# Designing a nanobody against a bacterial GCN5 family acetyltransferase

This site on a bacterial GCN5 family acetyltransferase poses a mixed chemical problem. A strand offers backbone hydrogen bonds, hydrophobic side chains lie between it and a helix, and polar and basic residues sit nearby. A binder has to cover the greasy surface while compensating the polar groups for the water it displaces.

Target sequence: MDWARLKTELGADNFDNGRTPEQYQRSFAASYSVCFALDGERIIGKARALSDGVCNAYIVDVWTQSDYRRQGIASSLVKQILADLQGQHVCLFTDDQQTFYHRLGFEEETTGMSQVIGQWLEKA

Starting nanobody: EVQVVESGGGLVQPGGSLRLSCAASGFTFSDVENNVAWYRQAPGNQHERVAIIDDDGETDYRDSVKGRFTISRDNAKNTGYLQMNSLKSEDTAVYYCATILIVPGGHVHLETYWGQGTQVTVSS

A model of the two together, with the target as the first chain:
Amino acid sequence: MDWARLKTELGADNFDNGRTPEQYQRSFAASYSVCFALDGERIIGKARALSDGVCNAYIVDVWTQSDYRRQGIASSLVKQILADLQGQHVCLFTDDQQTFYHRLGFEEETTGMSQVIGQWLEKA
Amino acid sequence: EVQVVESGGGLVQPGGSLRLSCAASGFTFSDVENNVAWYRQAPGNQHERVAIIDDDGETDYRDSVKGRFTISRDNAKNTGYLQMNSLKSEDTAVYYCATILIVPGGHVHLETYWGQGTQVTVSS
């Protein structure tokens, strides 16, 4: 994967969150399951999951390039991730895509808890 | 070999209607996740997406055609359709059908197959 190009594509689509190309590479390399979507050589989508491989998983980094949305690409990415997570309890957060995830079998939970420890993307 | 064949273009007066068809072969709509999209290009303009329908039947339309055009698909016939009503002179263009296969694997790949184009002319 060309991580500098991924960062550029995300930036052009207003979805870069400040990771360096090395940080993108390390976060994806540490993931249990990773899937990209490609149109030729263009990176048009991504998704990844963290997991212990046994019972609990967390899906993050779901993105589809704005020009490619509403075409089933995000659904295909998540379905491929879920195929690696058979038998596990899978969680995620979404601001406004509840209908999309409901179609994939997700249900809203009552309460999530989160905290950023120190400064995000900075080690002490 | 995947092939796409368009039909239904022609000359029509303003306010008239046309129905475009997009017949696909080389795969079965039910067996491979795919989208059907209609694009158009008028002389001197860039290609623009007019409508898209995904594998689940969800649709999206260009604002300038909302309420006048209806995209649909018939999976049993391997065919997509664009019903164009209340046609205006500004709808004059070559209309292209695209069948966009969403191919799973290690990564998700888009495989897009285009028809030859069909001329739609709206003129008094």
């Amino acid at each position: 994967m060309d991580w500098a190009r991924l960062k550029t594509e995300l930036g052009a689509d207003n979805f870069d969150n400040g990771r360096t190309p090395e940080q993108y590479q390390r976060s994806f390399a540490a993931s249990y399951s990773v899937c990209f979507a490609l149109d030729g050589e263009r990176i048009i989508g991504k998704a990844r999951a963290l997991s212990d491989g046994v019972c609990n998983a967390y899906i993050v980094d779901v993105w589809t390039q704005s020009d490619y949305r509403r075409q089933g690409i995000a659904s295909s990415l998540v379905k491929q991730i879920l195929a690696d997570l058979q038998g596990q309890h899978v969680c995620l957060f979404t601001d406004d895509q509840q209908t999309f995830y409901h179609r994939l079998g997700f249900e809203e939970e009552t309460t999530g808890m989160s905290q950023v420890i120190g400064q995000w993307l900075e080690k002490a | 070999e995947v092939q796409v064949v368009e039909s239904g273009g022609g000359l029509v007066q303003p306010g008239g209607s046309l129905r475009l068809s997009c017949a696909a072969s080389g795969f079965t709509f039910s067996d491979v996740e795919n989208n059907v999209a209609w694009y158009r290009q008028a002389p001197g303009n860039q290609h623009e997406r007019v409508a898209i329908i995904d594998d689940d039947g969800e649709t999206d339309y260009r604002d300038s055609v909302k309420g006048r055009f209806t995209i649909s698909r018939d999976n049993a016939k391997n065919t997509g359709y664009l019903q164009m009503n209340s046609l205006k002179s500004e709808d004059t263009a070559v209309y292209y059908c695209a069948t966009i296969l969403i191919v799973p694997g290690g990564h998700v790949h888009l495989e897009t197959y285009w028809g030859q184009g069909t001329q739609v002319t709206v003129s008094s």

Residues are numbered sequentially along each chain, not by an antibody scheme. All structures and binding effects here were inferred by computation, not observed. Each step applied script-chosen mutations to the current lead, the best design up to then.

In the starting model, the nanobody's third binding loop, CDR3, paired backbone to backbone with target Phe36 and Leu38. CDR1 met target Gln71, while CDR2 formed salt bridges with target Arg70 and Arg103.

## The target's strand and the neighbouring loop

The first step, P104F+H107F+V108Y, ranked far worse than the starting design. Binder Pro104 had rested on target Gln80, His107 on target Phe36 and Leu38, and Val108 among target Ala37, Ser76 and Leu77. The variant could not be placed reliably, so crowding by the new aromatic rings was only a possible cause.

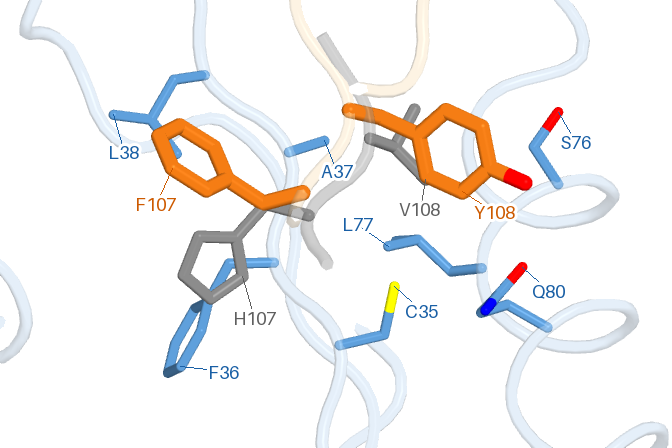
V108Y and H107F near target Phe36, Leu38 and Leu77, with old side chains gray, new ones orange and target residues blue. Here and below, any dashes link polar atoms that lie close in one sampled model; only those that persist from model to model count as bonds in the text.

E33T+D54E+I102A+G106R was also predicted to bind far worse. Binder Ile102 had lain against target Gly72, while the other mutated residues only grazed the target. Alanine may have been too short to cover that glycine, but no dependable pose emerged to check this. The starting design remained the current lead.

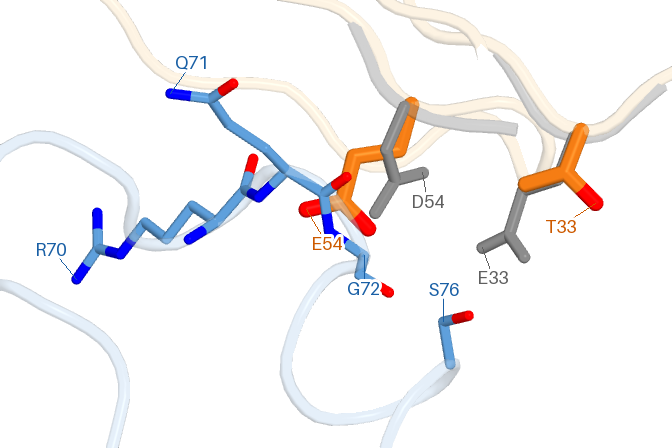
D54E and E33T, laid onto the earlier design's pose, beside target Arg70, Gln71, Gly72 and Ser76.

E33P+I102L+V108I+L110M ranked better and became the current lead. Binder Ile108, one carbon larger than valine, kept the strand pairing and also reached target Cys35. Binder Leu102 added target Ile73, which Met110 gave up, and Pro33 made no lasting contact. Elsewhere, binder Asp56 gained a salt bridge with target Lys79, and binder Pro104 left target Gln80. Fuller hydrophobic packing and the new charge pair plausibly helped, though no mutation was isolated.

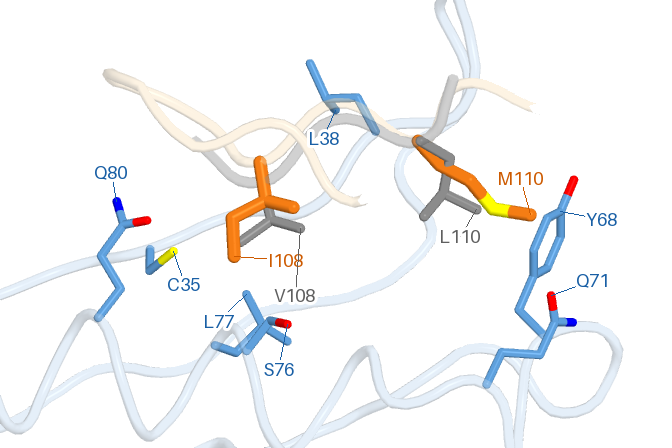
V108I and L110M with target Cys35, Leu38, Tyr68 and Leu77.

The next step, I52Y+D56R+G105Y, was expected to reduce affinity and was dropped. Binder Tyr52 gained a hydrogen bond to the backbone of target Arg70. However, binder Arg56 put a positive charge beside target Lys79, replacing attraction with likely repulsion, and binder Tyr105 lost glycine's backbone hydrogen bond to target Gln80. These losses probably outweighed the gain.

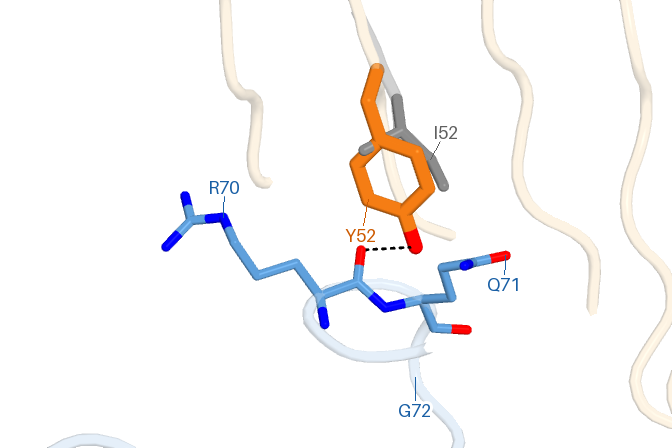
I52Y beside target Arg70, Gln71 and Gly72.

P33I+L102I+I108V+M110L ranked worse than the current lead. It restored the original CDR3, while binder position 33 stayed clear of the target. Binder Val108 no longer reached target Cys35, Ile102 traded target Gly72 and Ile73 for Ser76, and binder Leu110 traded target Asp39 for Ile73. This suggested that the earlier CDR3 mutations had been useful as a group.

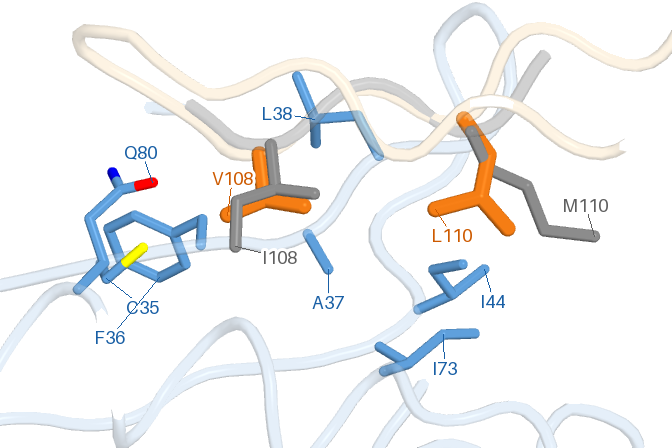
I108V and M110L with target Cys35, Ala37, Ile44 and Ile73.

## Around target Gln71 and the basic residues

With N34T+N35T+D54T, the nanobody was predicted to bind better, and all three mutations were carried forward. Binder Thr35 preserved asparagine's hydrogen bond to the backbone of target Gln71, while binder Thr34 stayed off the interface. Binder Thr54 settled against target Gly72, where aspartate had made no stable contact, and binder Ile100 came to rest on target Gln71. Threonine is easier to bury than a charged aspartate, which may have suited this loop.

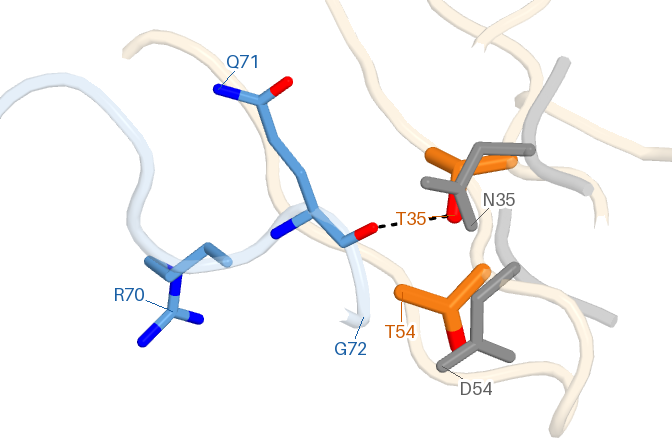
N35T and D54T beside target Arg70, Gln71 and Gly72.

E58Y+I100H+L102W ranked far worse than this new lead. It removed the binder carboxylate that had paired with target Arg103, and put rings where aliphatic side chains had fitted against target Gln71, Gly72, Ile73 and Ser76. Lost charge and excess bulk were both plausible causes, but the model gave no trustworthy pose.

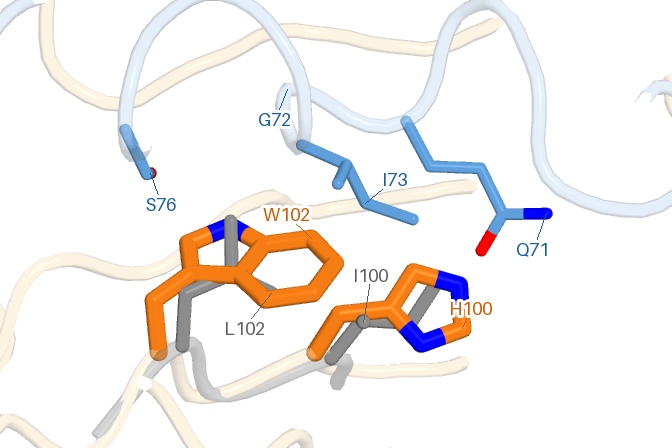
L102W and I100H near target Gln71, Gly72, Ile73 and Ser76.

E58K+D60N+I108M was expected to reduce affinity greatly. Binder Lys58 hardly met target Arg103, and binder Asn60 held target Arg70 by a hydrogen bond in place of a salt bridge. The bridge from binder Asp56 to target Lys79 also disappeared. Binder Met108 kept the strand pairing but lost target Ala37. Stripping negative charge from a loop facing basic residues was a likely contributor.

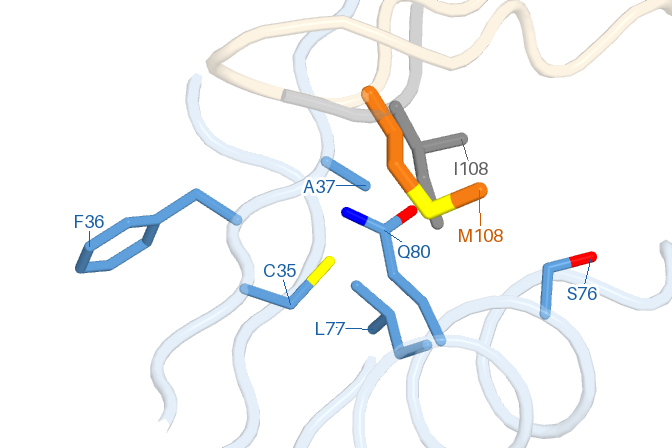
I108M among target Cys35, Ala37, Ser76 and Leu77.

## Between the target's strand and helix

E58P+G106H+I108Y likewise ranked far worse. Binder Pro58 still touched target Arg103 but could form no salt bridge, and binder His106 found no steady partner. Binder Tyr108 retained the backbone pairing yet lost target Ala37. Contacts from binder Leu102 to target Gly72 and from binder Gly105 to target Gln80 also vanished, perhaps because the larger ring shifted CDR3.

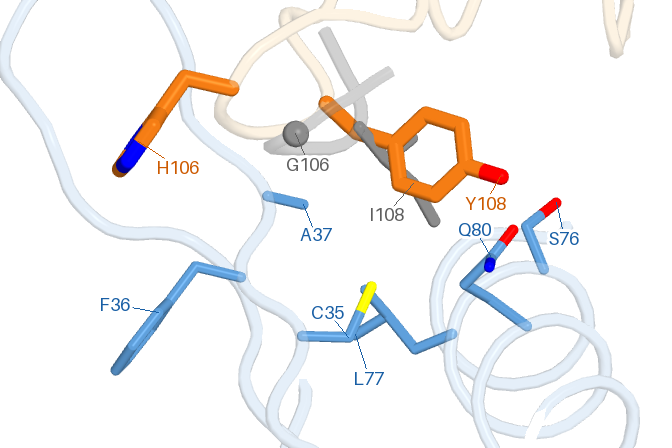
I108Y and G106H near target Cys35, Leu77 and Gln80.

For D56S+E58Y+G105A+I108T, predicted binding was again far worse. The mutations removed the acidic partners of target Lys79 and Arg103, replaced the glycine bonded to target Gln80, and brought a hydroxyl to a largely hydrophobic spot by target Ala37 and Leu77. Without a credible pose, the new contacts were unknown.

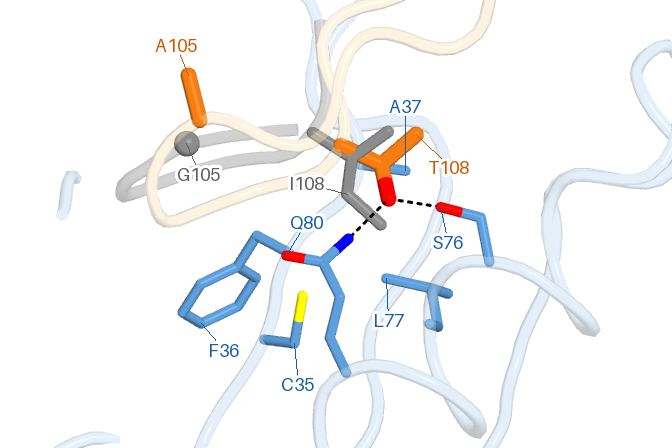
I108T and G105A with target Ala37, Ser76, Leu77 and Gln80.

I100V+G105L+M110R ranked far worse too. Binder Arg110 kept methionine's contacts and added a salt bridge to target Asp39 and a hydrogen bond to target Gln71. Against that, binder Val100 lost target Gln71, binder Leu105 lost the bond to target Gln80, and binder Ile108 left target Leu77. Glycine permits backbone shapes that leucine resists, so the loop may have been strained. An attractive new charge pair did not rescue the combination.

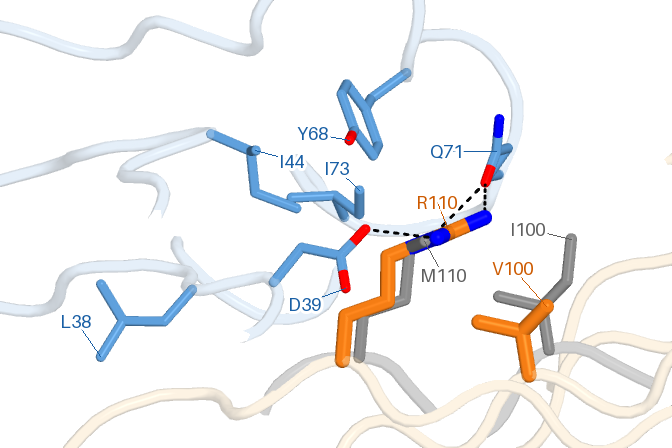
M110R and I100V near target Asp39, Ile44, Tyr68 and Gln71.

T35N+D56Q+I108L was predicted to bind far worse, leaving the current lead unchanged. Neutral Gln56 in the binder lost both the salt bridge to target Lys79 and the hydrogen bond to target Ser75. Binder Asn35 kept its hydrogen bond to target Gln71 but not its packing, and binder Leu108 lost target Gln80. Each mutation looked conservative, yet together they seemed to loosen all three binding loops.

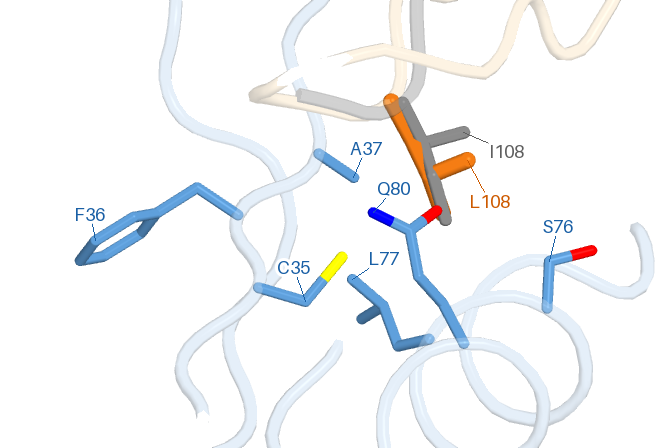
I108L among target Cys35, Ala37, Leu77 and Gln80.

## The patch around target Tyr68 and its borders

V32I+V36I+M110Y was expected to enhance affinity, and the variant became the current lead. Binder Tyr110 kept the backbone bond to target Leu38 and the packing against target Asp39, Ile44 and Tyr68. It also reached target Ile73 and Gln71, hydrogen bonding to the latter. A broad ring with a polar tip seemed well matched to this mixed patch, although binder Ile100 left target Gln71 and binder Ile108 left target Gln80. Binder Ile32 and Ile36 made no persistent target contact but could have contributed indirectly.

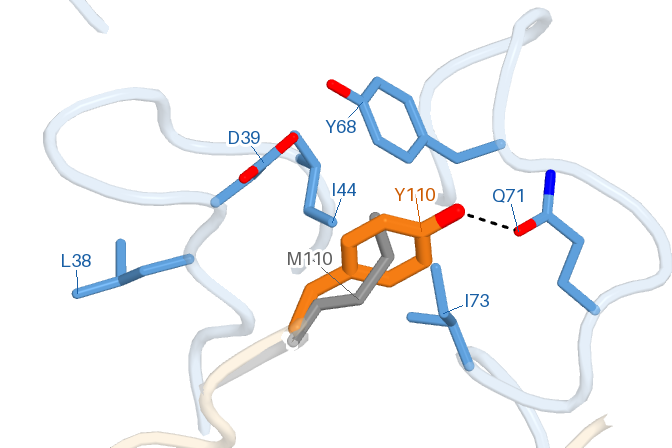
M110Y with target Asp39, Ile44, Tyr68, Gln71 and Ile73.

T54D+L102I+Y110I ranked worse and was not kept. Binder Ile110 held the strand but lost target Asp39, Tyr68 and Gln71, and binder Asp54 only brushed the loop that threonine had pressed against. Binder Glu58 also lost a salt bridge it had by then formed with target Arg70. Since binder Ile102 kept leucine's partners, the contacts pointed more toward positions 54 and 110.

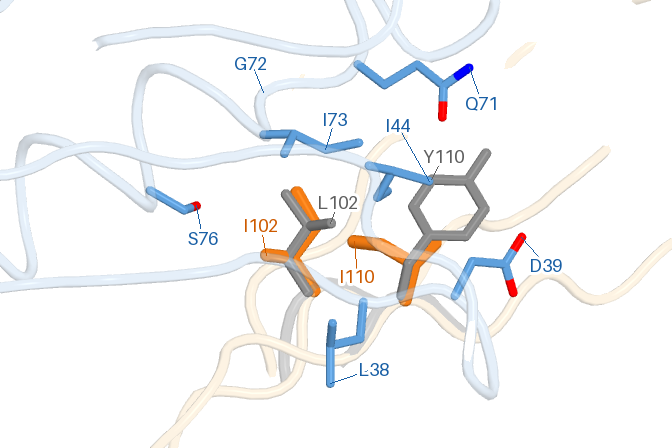
Y110I and L102I near target Ile44, Gln71, Gly72 and Ile73.

The step P33Q+I100Y+H107W was expected to reduce affinity sharply. Each new side chain gained something: binder Gln33 bonded to target Ser76, Tyr100 leaned on target Gln71, and Trp107 reached target Met1. Meanwhile, binder Asp56 lost target Ser75 and Lys79, and binder Gly105 lost target Gln80. The larger residues may have won their contacts by displacing more valuable ones.

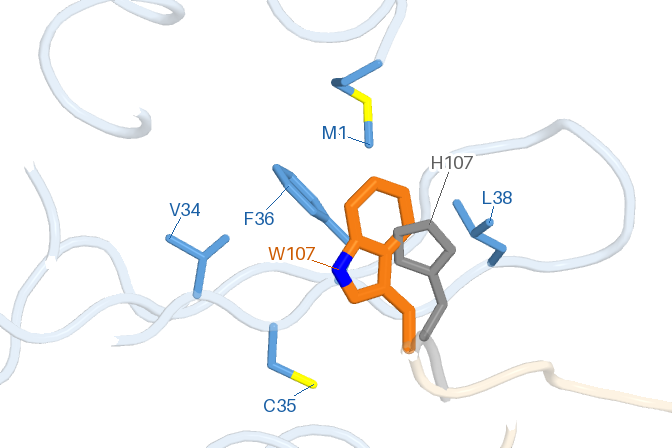
H107W beside target Met1, Phe36 and Leu38.

T35S+I52Q+L102H ranked far worse than the current lead. Binder Thr35 and Ile52 had both lain against target Gln71, and binder Leu102 had covered target Gly72 and Ile73. Every replacement was more polar and may have weakened that packing, though no reliable pose was available to confirm it.

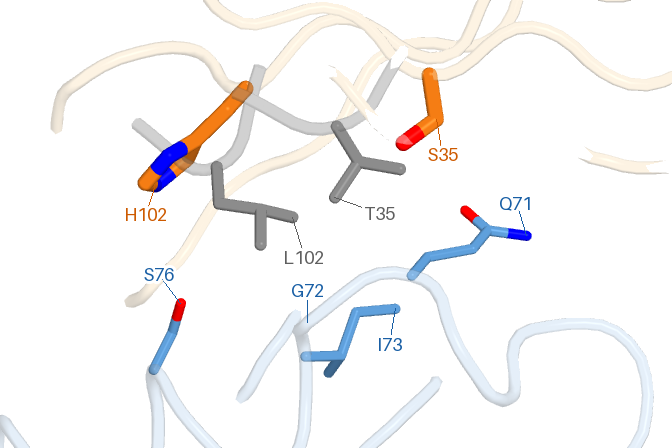
L102H and T35S near target Gln71, Gly72 and Ile73.

E58V+L102F+Y110I was predicted to bind worse and was set aside. Binder Val58 touched target Arg103 but lost the salt bridges to it and to target Arg70, while binder Ile110 gave up target Gln71 and Ile73. Binder Phe102 kept leucine's contacts and added target Ser76, so a ring could fit there in the model. The losses at 58 and 110 offered the likelier explanation.

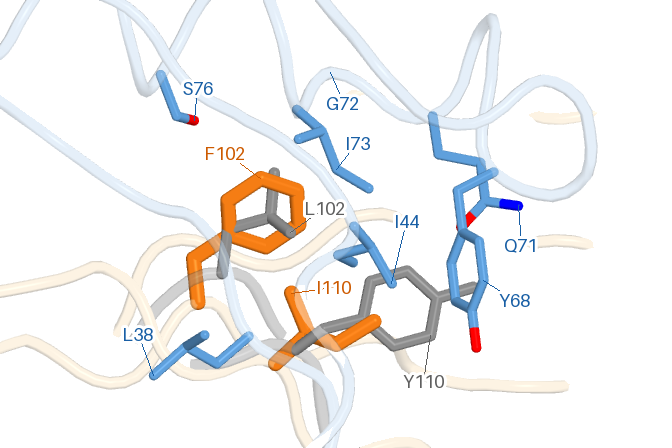
Y110I and L102F with target Tyr68, Gln71, Gly72, Ile73 and Ser76.

## The whole interface

The best design overall carried V32I+E33P+N34T+N35T+V36I+D54T+I102L+V108I+L110Y. It ranked far better than the start, and its interface was predicted with moderate confidence.

Final nanobody: EVQVVESGGGLVQPGGSLRLSCAASGFTFSDIPTTIAWYRQAPGNQHERVAIITDDGETDYRDSVKGRFTISRDNAKNTGYLQMNSLKSEDTAVYYCATILLVPGGHIHYETYWGQGTQVTVSS

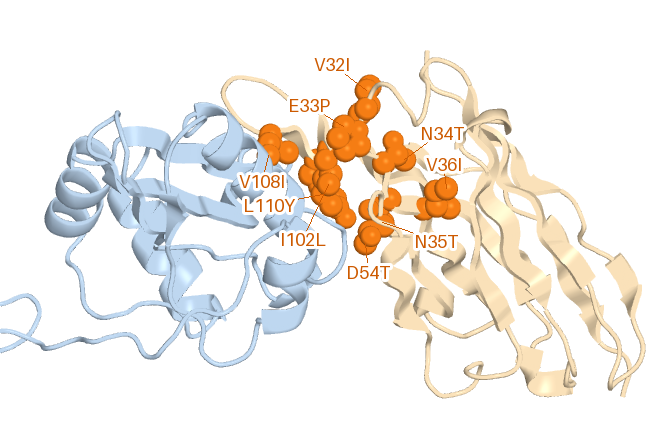
The final complex, with the target pale blue, the binder pale orange and side chains that differ from the start as orange spheres.

The predictions favored a CDR3 paired with the backbone of target Phe36 and Leu38, with isoleucine at binder position 108 between strand and helix, and tyrosine at 110 spanning target Ile44, Tyr68 and Gln71. Against target Gln71 and Gly72, they favored modest side chains with some nonpolar surface: binder Thr35, Ile52, Thr54 and Leu102. They also favored an acidic CDR2, with Asp56, Glu58 and Asp60 facing target Lys79, Arg103 and Arg70.

Designs ranked worse when they neutralized or reversed those charges, replaced binder Gly105, enlarged binder His107, or put an aromatic or polar residue at 108. Even leucine and methionine at 108 appeared only in poorer designs. Because mutations always came in groups, these preferences remained inferences, but the predictions generally favored added contacts that left the existing salt bridges and backbone hydrogen bonds intact.